# Side-chain preferences of a helical minibinder against Colwelliaceae hemerythrin

The target was hemerythrin from Colwelliaceae, possibly a single domain of it: MSLIEWDHAKLSVGIESIDREHQVIVEFINDIAKNINKNAPADYLEMLFDRLISYTQYHFASEEAYFKHLSMQDVLLHRLQHKHFIEQLYAYKMDVHHNVTTVLLDNLLDWFVSHIQSEDRKLIQAINK

The starting design was a 63-residue minibinder: QERRRLRRRRRKLIEILFKAFEKPIEKLAKQIKDDKNDDKFEEADRLIDRYMKITRKLFRRAQ

Predicted structure:
Amino acid sequence: MSLIEWDHAKLSVGIESIDREHQVIVEFINDIAKNINKNAPADYLEMLFDRLISYTQYHFASEEAYFKHLSMQDVLLHRLQHKHFIEQLYAYKMDVHHNVTTVLLDNLLDWFVSHIQSEDRKLIQAINK
Amino acid sequence: QERRRLRRRRRKLIEILFKAFEKPIEKLAKQIKDDKNDDKFEEADRLIDRYMKITRKLFRRAQ
């Protein structure tokens, strides 16, 4: 079961490598949801979250290489959202031994989609100016 | 049951902390001029680091 399907028209920010990285994160979250529904062992779910966290940190570093195009205000706001998302991933990882549900993952995915459609699009718009 | 309540409270606490830090950071960010060495930027950046340190302690994460 997929929580969402990638919709390029709604989710693309206009840089192919960044779009691909966003899609990978969505696929990671969907994969964790599938494994929760299959009652995968907690240790396996923890490993999946570790991989998601590592990839997300890599992805955020990719975006932050473009921050020279942003105002100082937008850099600060974008960094705060990145740090918040990472802290939420760790919180979900800590909960994996205590019955994590796909409903909780849906909230995480909604936040990520909102981040793409707001802060990441600001970044791309700044690059294209 | 008690553990489930604790987990919900921790995630809720992270949201409360985020909101508590977001407002002053946004306020400082709005006060920044186009000067790269603005004291407001440094103050906001320190608040972001403090948010990270507090959340790491709440989850007892080493790094």

The site was a largely helical stretch of the target from Ser71 to Leu104; in what follows, residues numbered up to 63 are the binder's and higher ones the target's. The binder's two helices covered a nonpolar patch formed by Met72, Val75, Leu76 and Leu80, made hydrogen bonds to His84 and Glu87, and reached Ala91 and Met94. Salt bridges joined Asp45 to Arg79 and Arg11 to Asp95.

All structures and binding effects described here were predicted rather than measured. Each mutant was compared with the parent sequence, the best design at that point, which stayed the same unless edits were explicitly carried forward.

## 1. F18A and F59I

Phe18 lay against Leu80 and His84, and Phe59 against Ala91 and Met94. The predicted effect of F18A with F59I was to reduce binding. The mutant could not be placed reliably on the target. Lost aromatic surface was a plausible cause, although neither edit was tested alone.

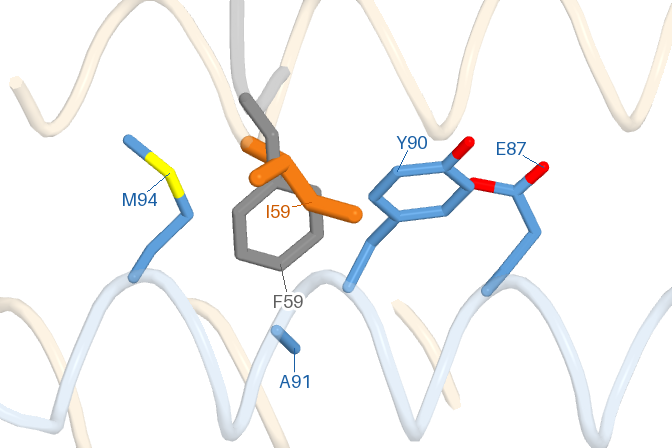
F59I near target Glu87, Tyr90, Ala91 and Met94, with the old side chain gray, the new one orange and target residues blue. Only one of the repeated predictions is pictured each time, with dashes for its possible hydrogen bonds; some don't hold up in repeat predictions, and the text doesn't count them.

## 2. R11K, E15D and E26R

Arg11 paired with Asp95 and touched Leu104, Glu15 hydrogen-bonded to His84, and Glu26 grazed Leu77. Once edited, the binder was expected to grip about as tightly as the parent sequence. Lys11 kept the salt bridge and met Ala91 and Tyr92, Arg26 rested on Leu77, and Arg7 also paired with Asp95. These gains may have offset the hydrogen bond lost by the shorter Asp15.

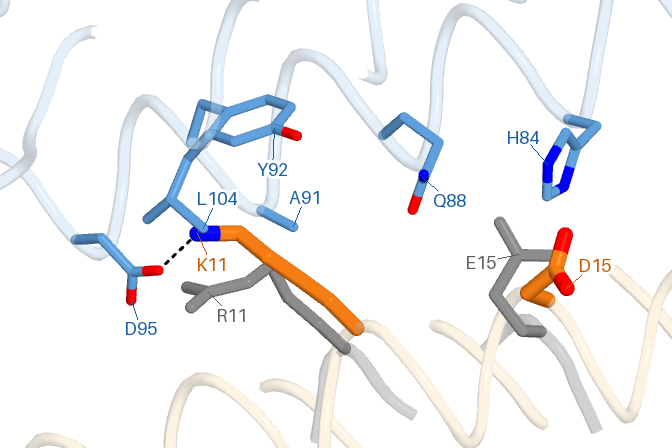
R11K and E15D with target His84, Ala91, Tyr92 and Asp95.

## 3. F18Y and D45E

Phe18 contacted Leu80 and His84, while Asp45 paired with Arg79. Given F18Y and D45E, binding was expected to improve, and both edits were carried forward. Tyr18 and Glu45 kept the same partners, so the contacts did not explain the gain.

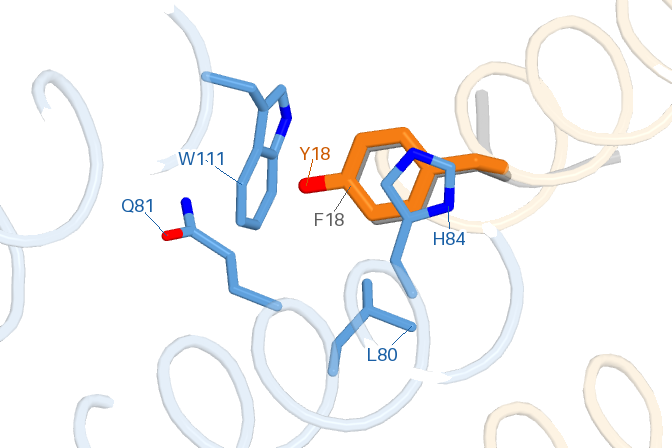
F18Y with target Leu80, Gln81 and His84.

## 4. R7Y, I25L and F59M

In the new parent sequence, Arg7 hydrogen-bonded to His98, Ile25 touched Leu80, and Phe59 lacked a consistent partner. With the edits introduced, predicted affinity fell. Tyr7 retained the hydrogen bond, Leu25 added Leu76 and Leu77, and Met59 reached Tyr90, Ala91 and Met94. However, Ile48 exchanged Leu80 for Lys83, perhaps reflecting a poorer fit over the nonpolar patch.

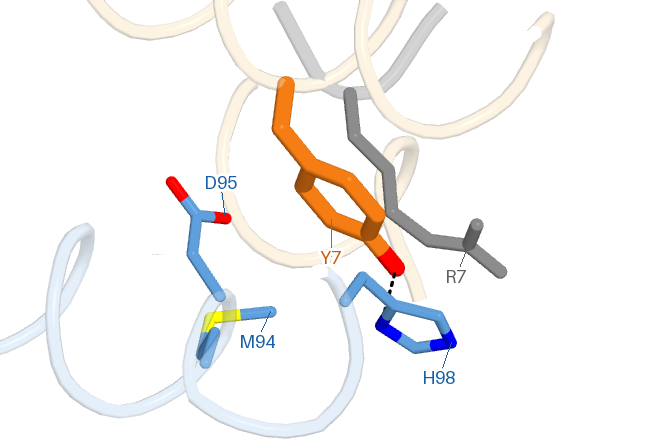
R7Y with target Met94, Asp95 and His98.

## 5. I32L and M52Y

Ile32, in the binder's connecting loop, touched Met72, and Met52 lay across Lys83 and Glu87. Together, I32L and M52Y probably impaired binding, as modelled. Both positions kept their partners and Arg56 gained Glu87 and Tyr90, but Glu15 lost its hydrogen bond to His84, suggesting that the altered shapes had shifted the helices.

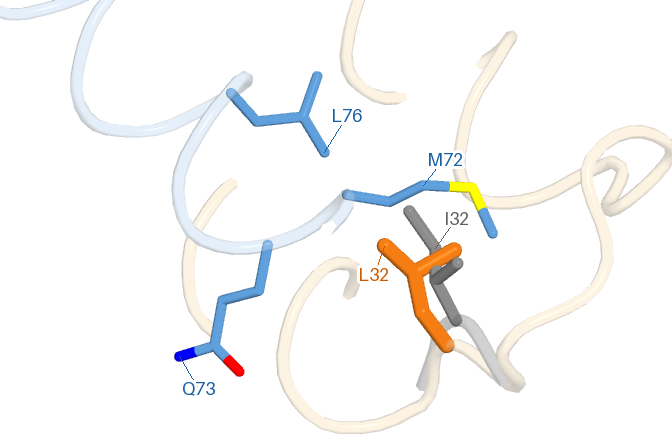
I32L with target Met72, Gln73 and Leu76.

## 6. R7Y

R7Y alone replaced the arginine that hydrogen-bonded to His98. The mutant showed essentially unchanged predicted binding. Tyr7 leaned on Asp95 and His98 without that bond, so ring contact may have compensated. This pointed to I25L, F59M or the combination of edits as the cause of the loss in mutant 4.

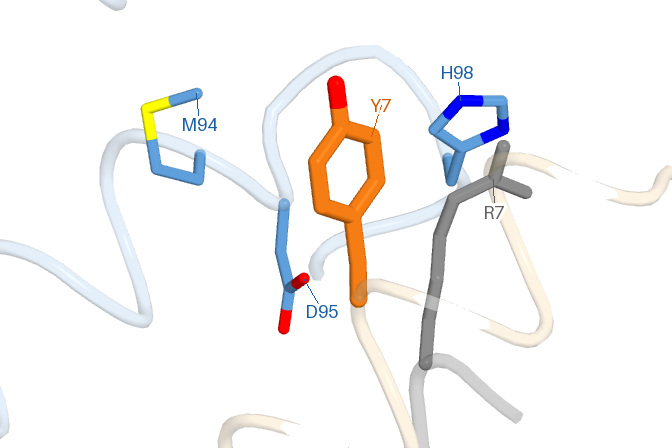
R7Y beside target Met94, Asp95 and His98.

## 7. R4T and A29F

Arg4 only brushed Asn99, whereas Ala29 sat against Gln73. What R4T and A29F did was sharply reduce predicted binding. No dependable arrangement of the complex emerged, possibly because a phenyl ring could not fit where a methyl group had been.

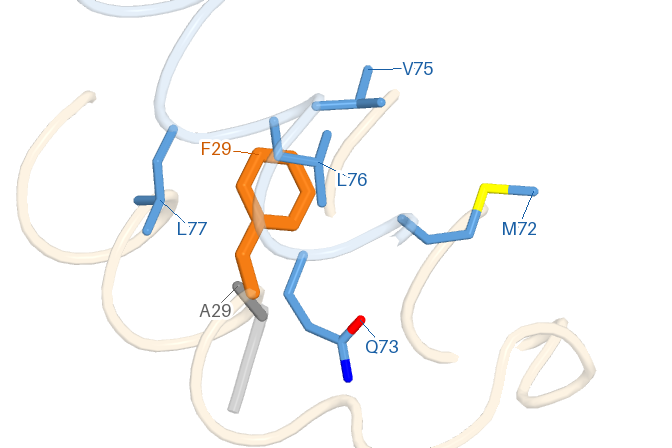
A29F overlaid on the earlier design's pose, with target Met72, Gln73 and Leu76.

## 8. Y18P

Tyr18, midway along the first helix, covered Leu80 and His84. Once Y18P was made, the binder was predicted to hold the target far more loosely than the parent sequence did. Its placement was uncertain. Proline lacks both the aromatic ring and a backbone amide hydrogen, and probably disrupted the helix as well as the contact.

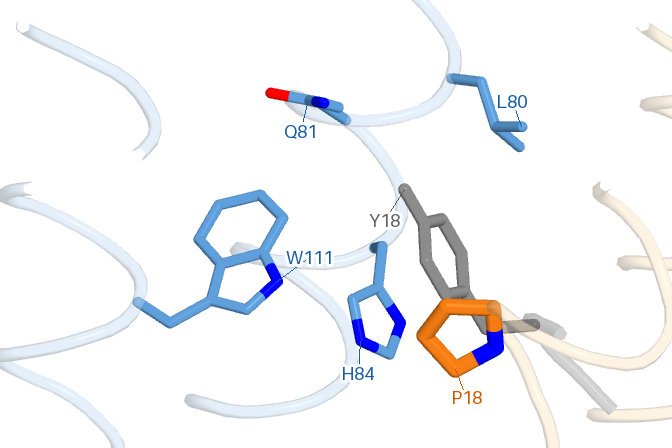
Y18P overlaid on the earlier design's pose, with target Leu80, Gln81 and His84.

## 9. I32P and A44V

Ile32 contacted Met72, and Ala44 on the second helix faced Leu76. Given I32P and A44V, greatly diminished binding was expected. The new contacts could not be trusted. Proline may have distorted the loop, or the branched valine may have crowded Leu76.

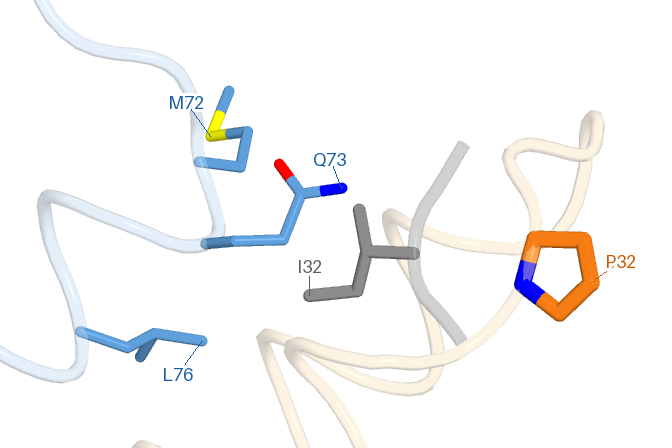
I32P overlaid on the earlier design's pose, with target Met72, Gln73 and Leu76.

## 10. E15D and I25H

Glu15 hydrogen-bonded to His84, and Ile25 rested on Leu80. With E15D and I25H introduced, computed affinity fell steeply, and no reliable complex was obtained. Because E15D had been tolerated in mutant 2, albeit among other edits, a polar histidine against the leucine patch seemed the likelier cause.

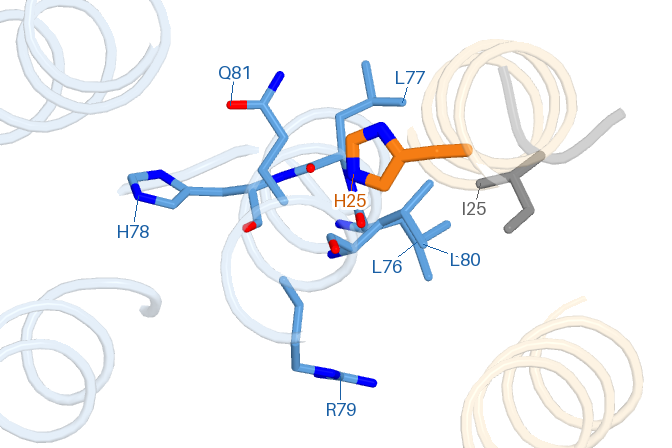
I25H overlaid on the earlier design's pose, with target Leu76, Leu77 and Leu80.

## 11. R7H, E26D and E45K

Arg7 engaged His98, Glu26 touched Leu77, and Glu45 paired with Arg79. The three edits were predicted to impair binding, and the binder's position became uncertain. Repulsion between Lys45 and Arg79 was a reasonable explanation, although the two shortened side chains could also have contributed.

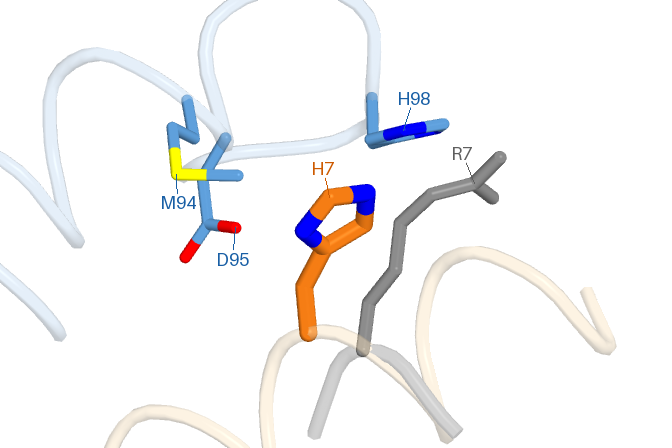
R7H with target Met94, Asp95 and His98.

## 12. E22L and K30Q

Glu22 lay against Leu80, and Lys30 skimmed Gln73. The double mutant showed about the same modelled binding. Leu22 still met Leu80, while Gln30 had no persistent partner. Glutamate's methylene groups may already have supplied the useful nonpolar contact at position 22.

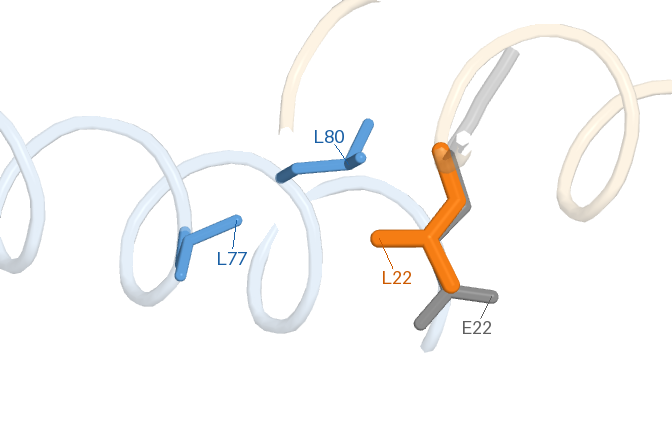
E22L with target Leu77 and Leu80.

## 13. A29L

A29L enlarged the small side chain facing Gln73. Its computed effect was to reduce binding severely, leaving no well-defined complex. This single edit supported the inference from mutant 7 that position 29 had little room to spare.

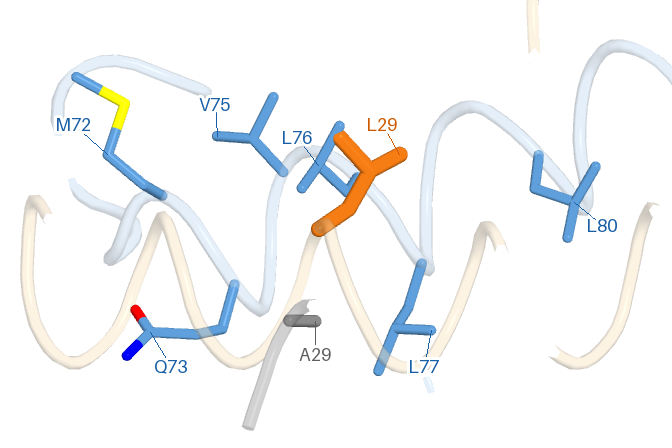
A29L overlaid on the earlier design's pose, with target Gln73, Leu76 and Leu77.

## 14. K30I, F41M and Q63Y

Phe41 covered Met72 and Leu76, Lys30 grazed Gln73, and Gln63 had no regular contact. After these edits, the binder was expected to grip far more loosely than the parent sequence. It could not be positioned with confidence. Loss of the Phe41 ring was the most plausible cause, but was not isolated.

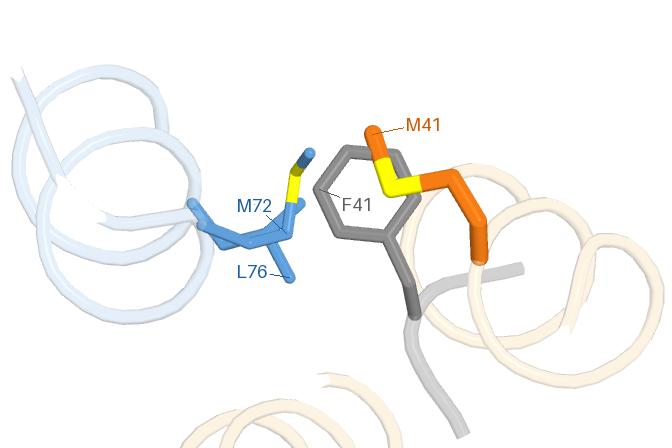
F41M with target Met72 and Leu76.

## 15. I32Q

I32Q put a polar amide where isoleucine had touched Met72. Given this edit, diminished binding was expected. The bound geometry was unresolved, but the result suggested that the methionine was better matched by a nonpolar neighbour.

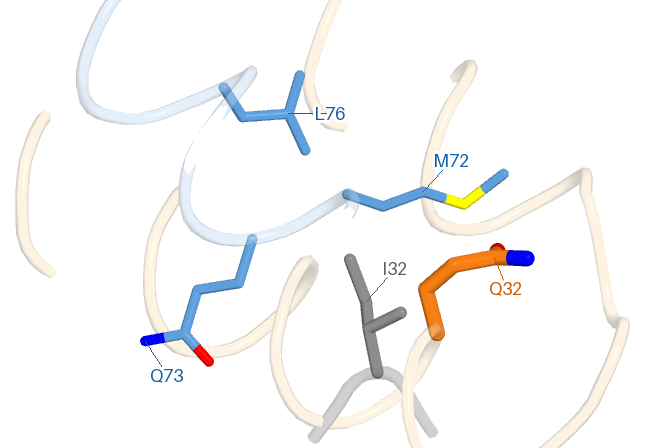
I32Q with target Met72, Gln73 and Leu76.

## 16. R10M

Arg10, on the first helix, made no lasting contact with the target. With R10M introduced, predicted affinity rose greatly, and the edit was carried forward. Met10 settled against Ala91 and Met94. Arg7 moved from His98 to Met94, while Arg11 gained Ala91 and a backbone hydrogen bond with Gln88. A flexible, uncharged side chain probably buried nonpolar surface that arginine had suited poorly.

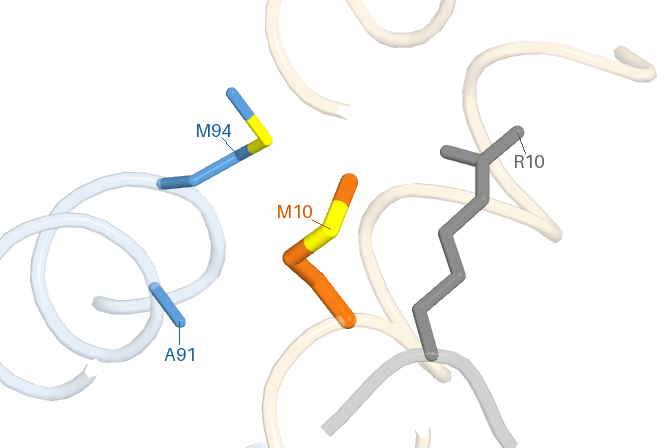
R10M with target Ala91 and Met94.

## 17. Q1S, R3K and M52V

Gln1 and Arg3 had no stable partners, whereas Met52 touched Lys83 and Glu87. The edits were predicted to improve binding, and all three were carried forward. Ser1 and Lys3 remained unengaged, Val52 kept only Lys83, Arg56 gained Tyr90, and Arg11 lost its bond with Gln88. The compact valine may have let the second helix seat better, although its contribution was not separated.

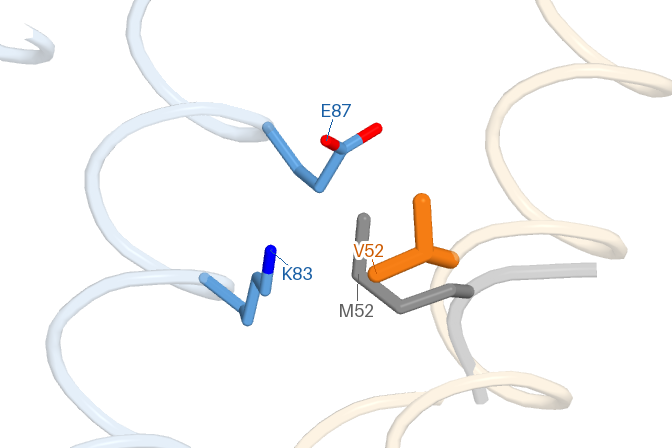
M52V with target Lys83 and Glu87.

## 18. R7Y and R56K

Arg7 now touched Met94, while Arg56 lay against Tyr90 and formed a salt bridge with Glu87. The mutant showed poorer predicted binding. Tyr7 added Asp95 and His98, and Arg4 reached His98 and Asn99, but Lys56 scarcely met Glu87. Met10 also lost Ala91, and Ile14 lost Glu87 and Gln88. The peripheral gains apparently failed to repay the lost salt bridge and packing.

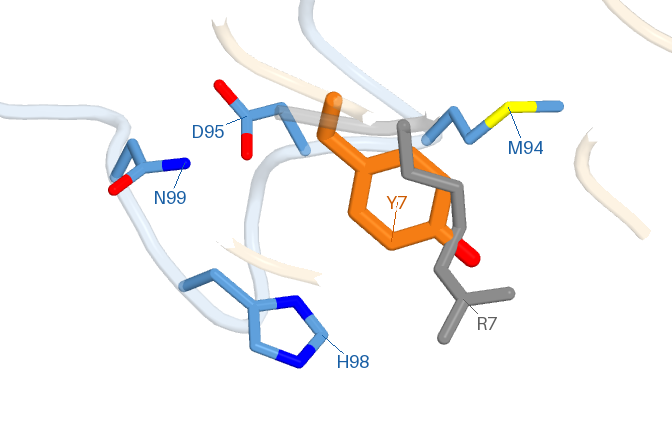
R7Y with target Met94, Asp95, His98 and Asn99.

## The final design and the target's preferences

The best design was mutant 17: SEKRRLRRRMRKLIEILYKAFEKPIEKLAKQIKDDKNDDKFEEAERLIDRYVKITRKLFRRAQ

It carried Q1S, R3K, R10M, F18Y, D45E and M52V, and was predicted to bind far better than the starting design, through a confidently modelled interface.

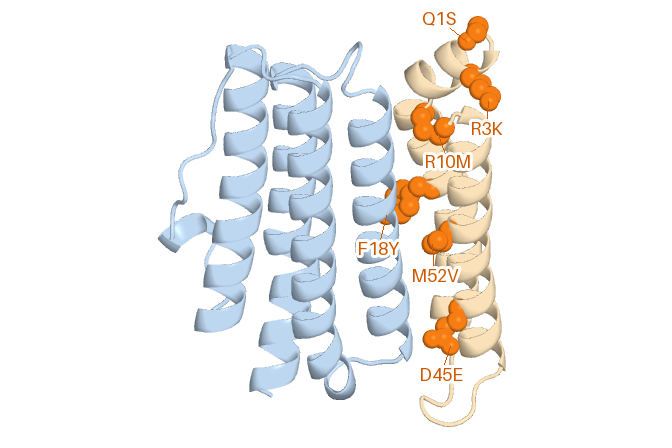
The final complex, with the target pale blue, the binder pale orange and side chains differing from the start as orange spheres.

The predictions favored nonpolar cover at both ends of the site. Methionine at position 10, joining Phe59 over Ala91 and Met94, gave the clearest single gain. Toward Met72, Leu76 and Leu80, they favored aromatic rings at 18 and 41, isoleucines at 25, 32 and 48, and alanine at 29 and possibly 44, although several of these preferences rested on combined edits and position 48 was never varied.

The favored polar contacts joined Glu15 and Tyr51 to His84, Thr55 and Arg56 to Glu87, Glu45 to Arg79, and a basic residue at 11 to Asp95. Valine appeared to suit position 52, while 7 and 22 tolerated some change. The predictions argued against bulk at 29, proline at 18 and glutamine at 32 and, less certainly, against proline in the loop, a polar residue at 25 and positive charge at 45.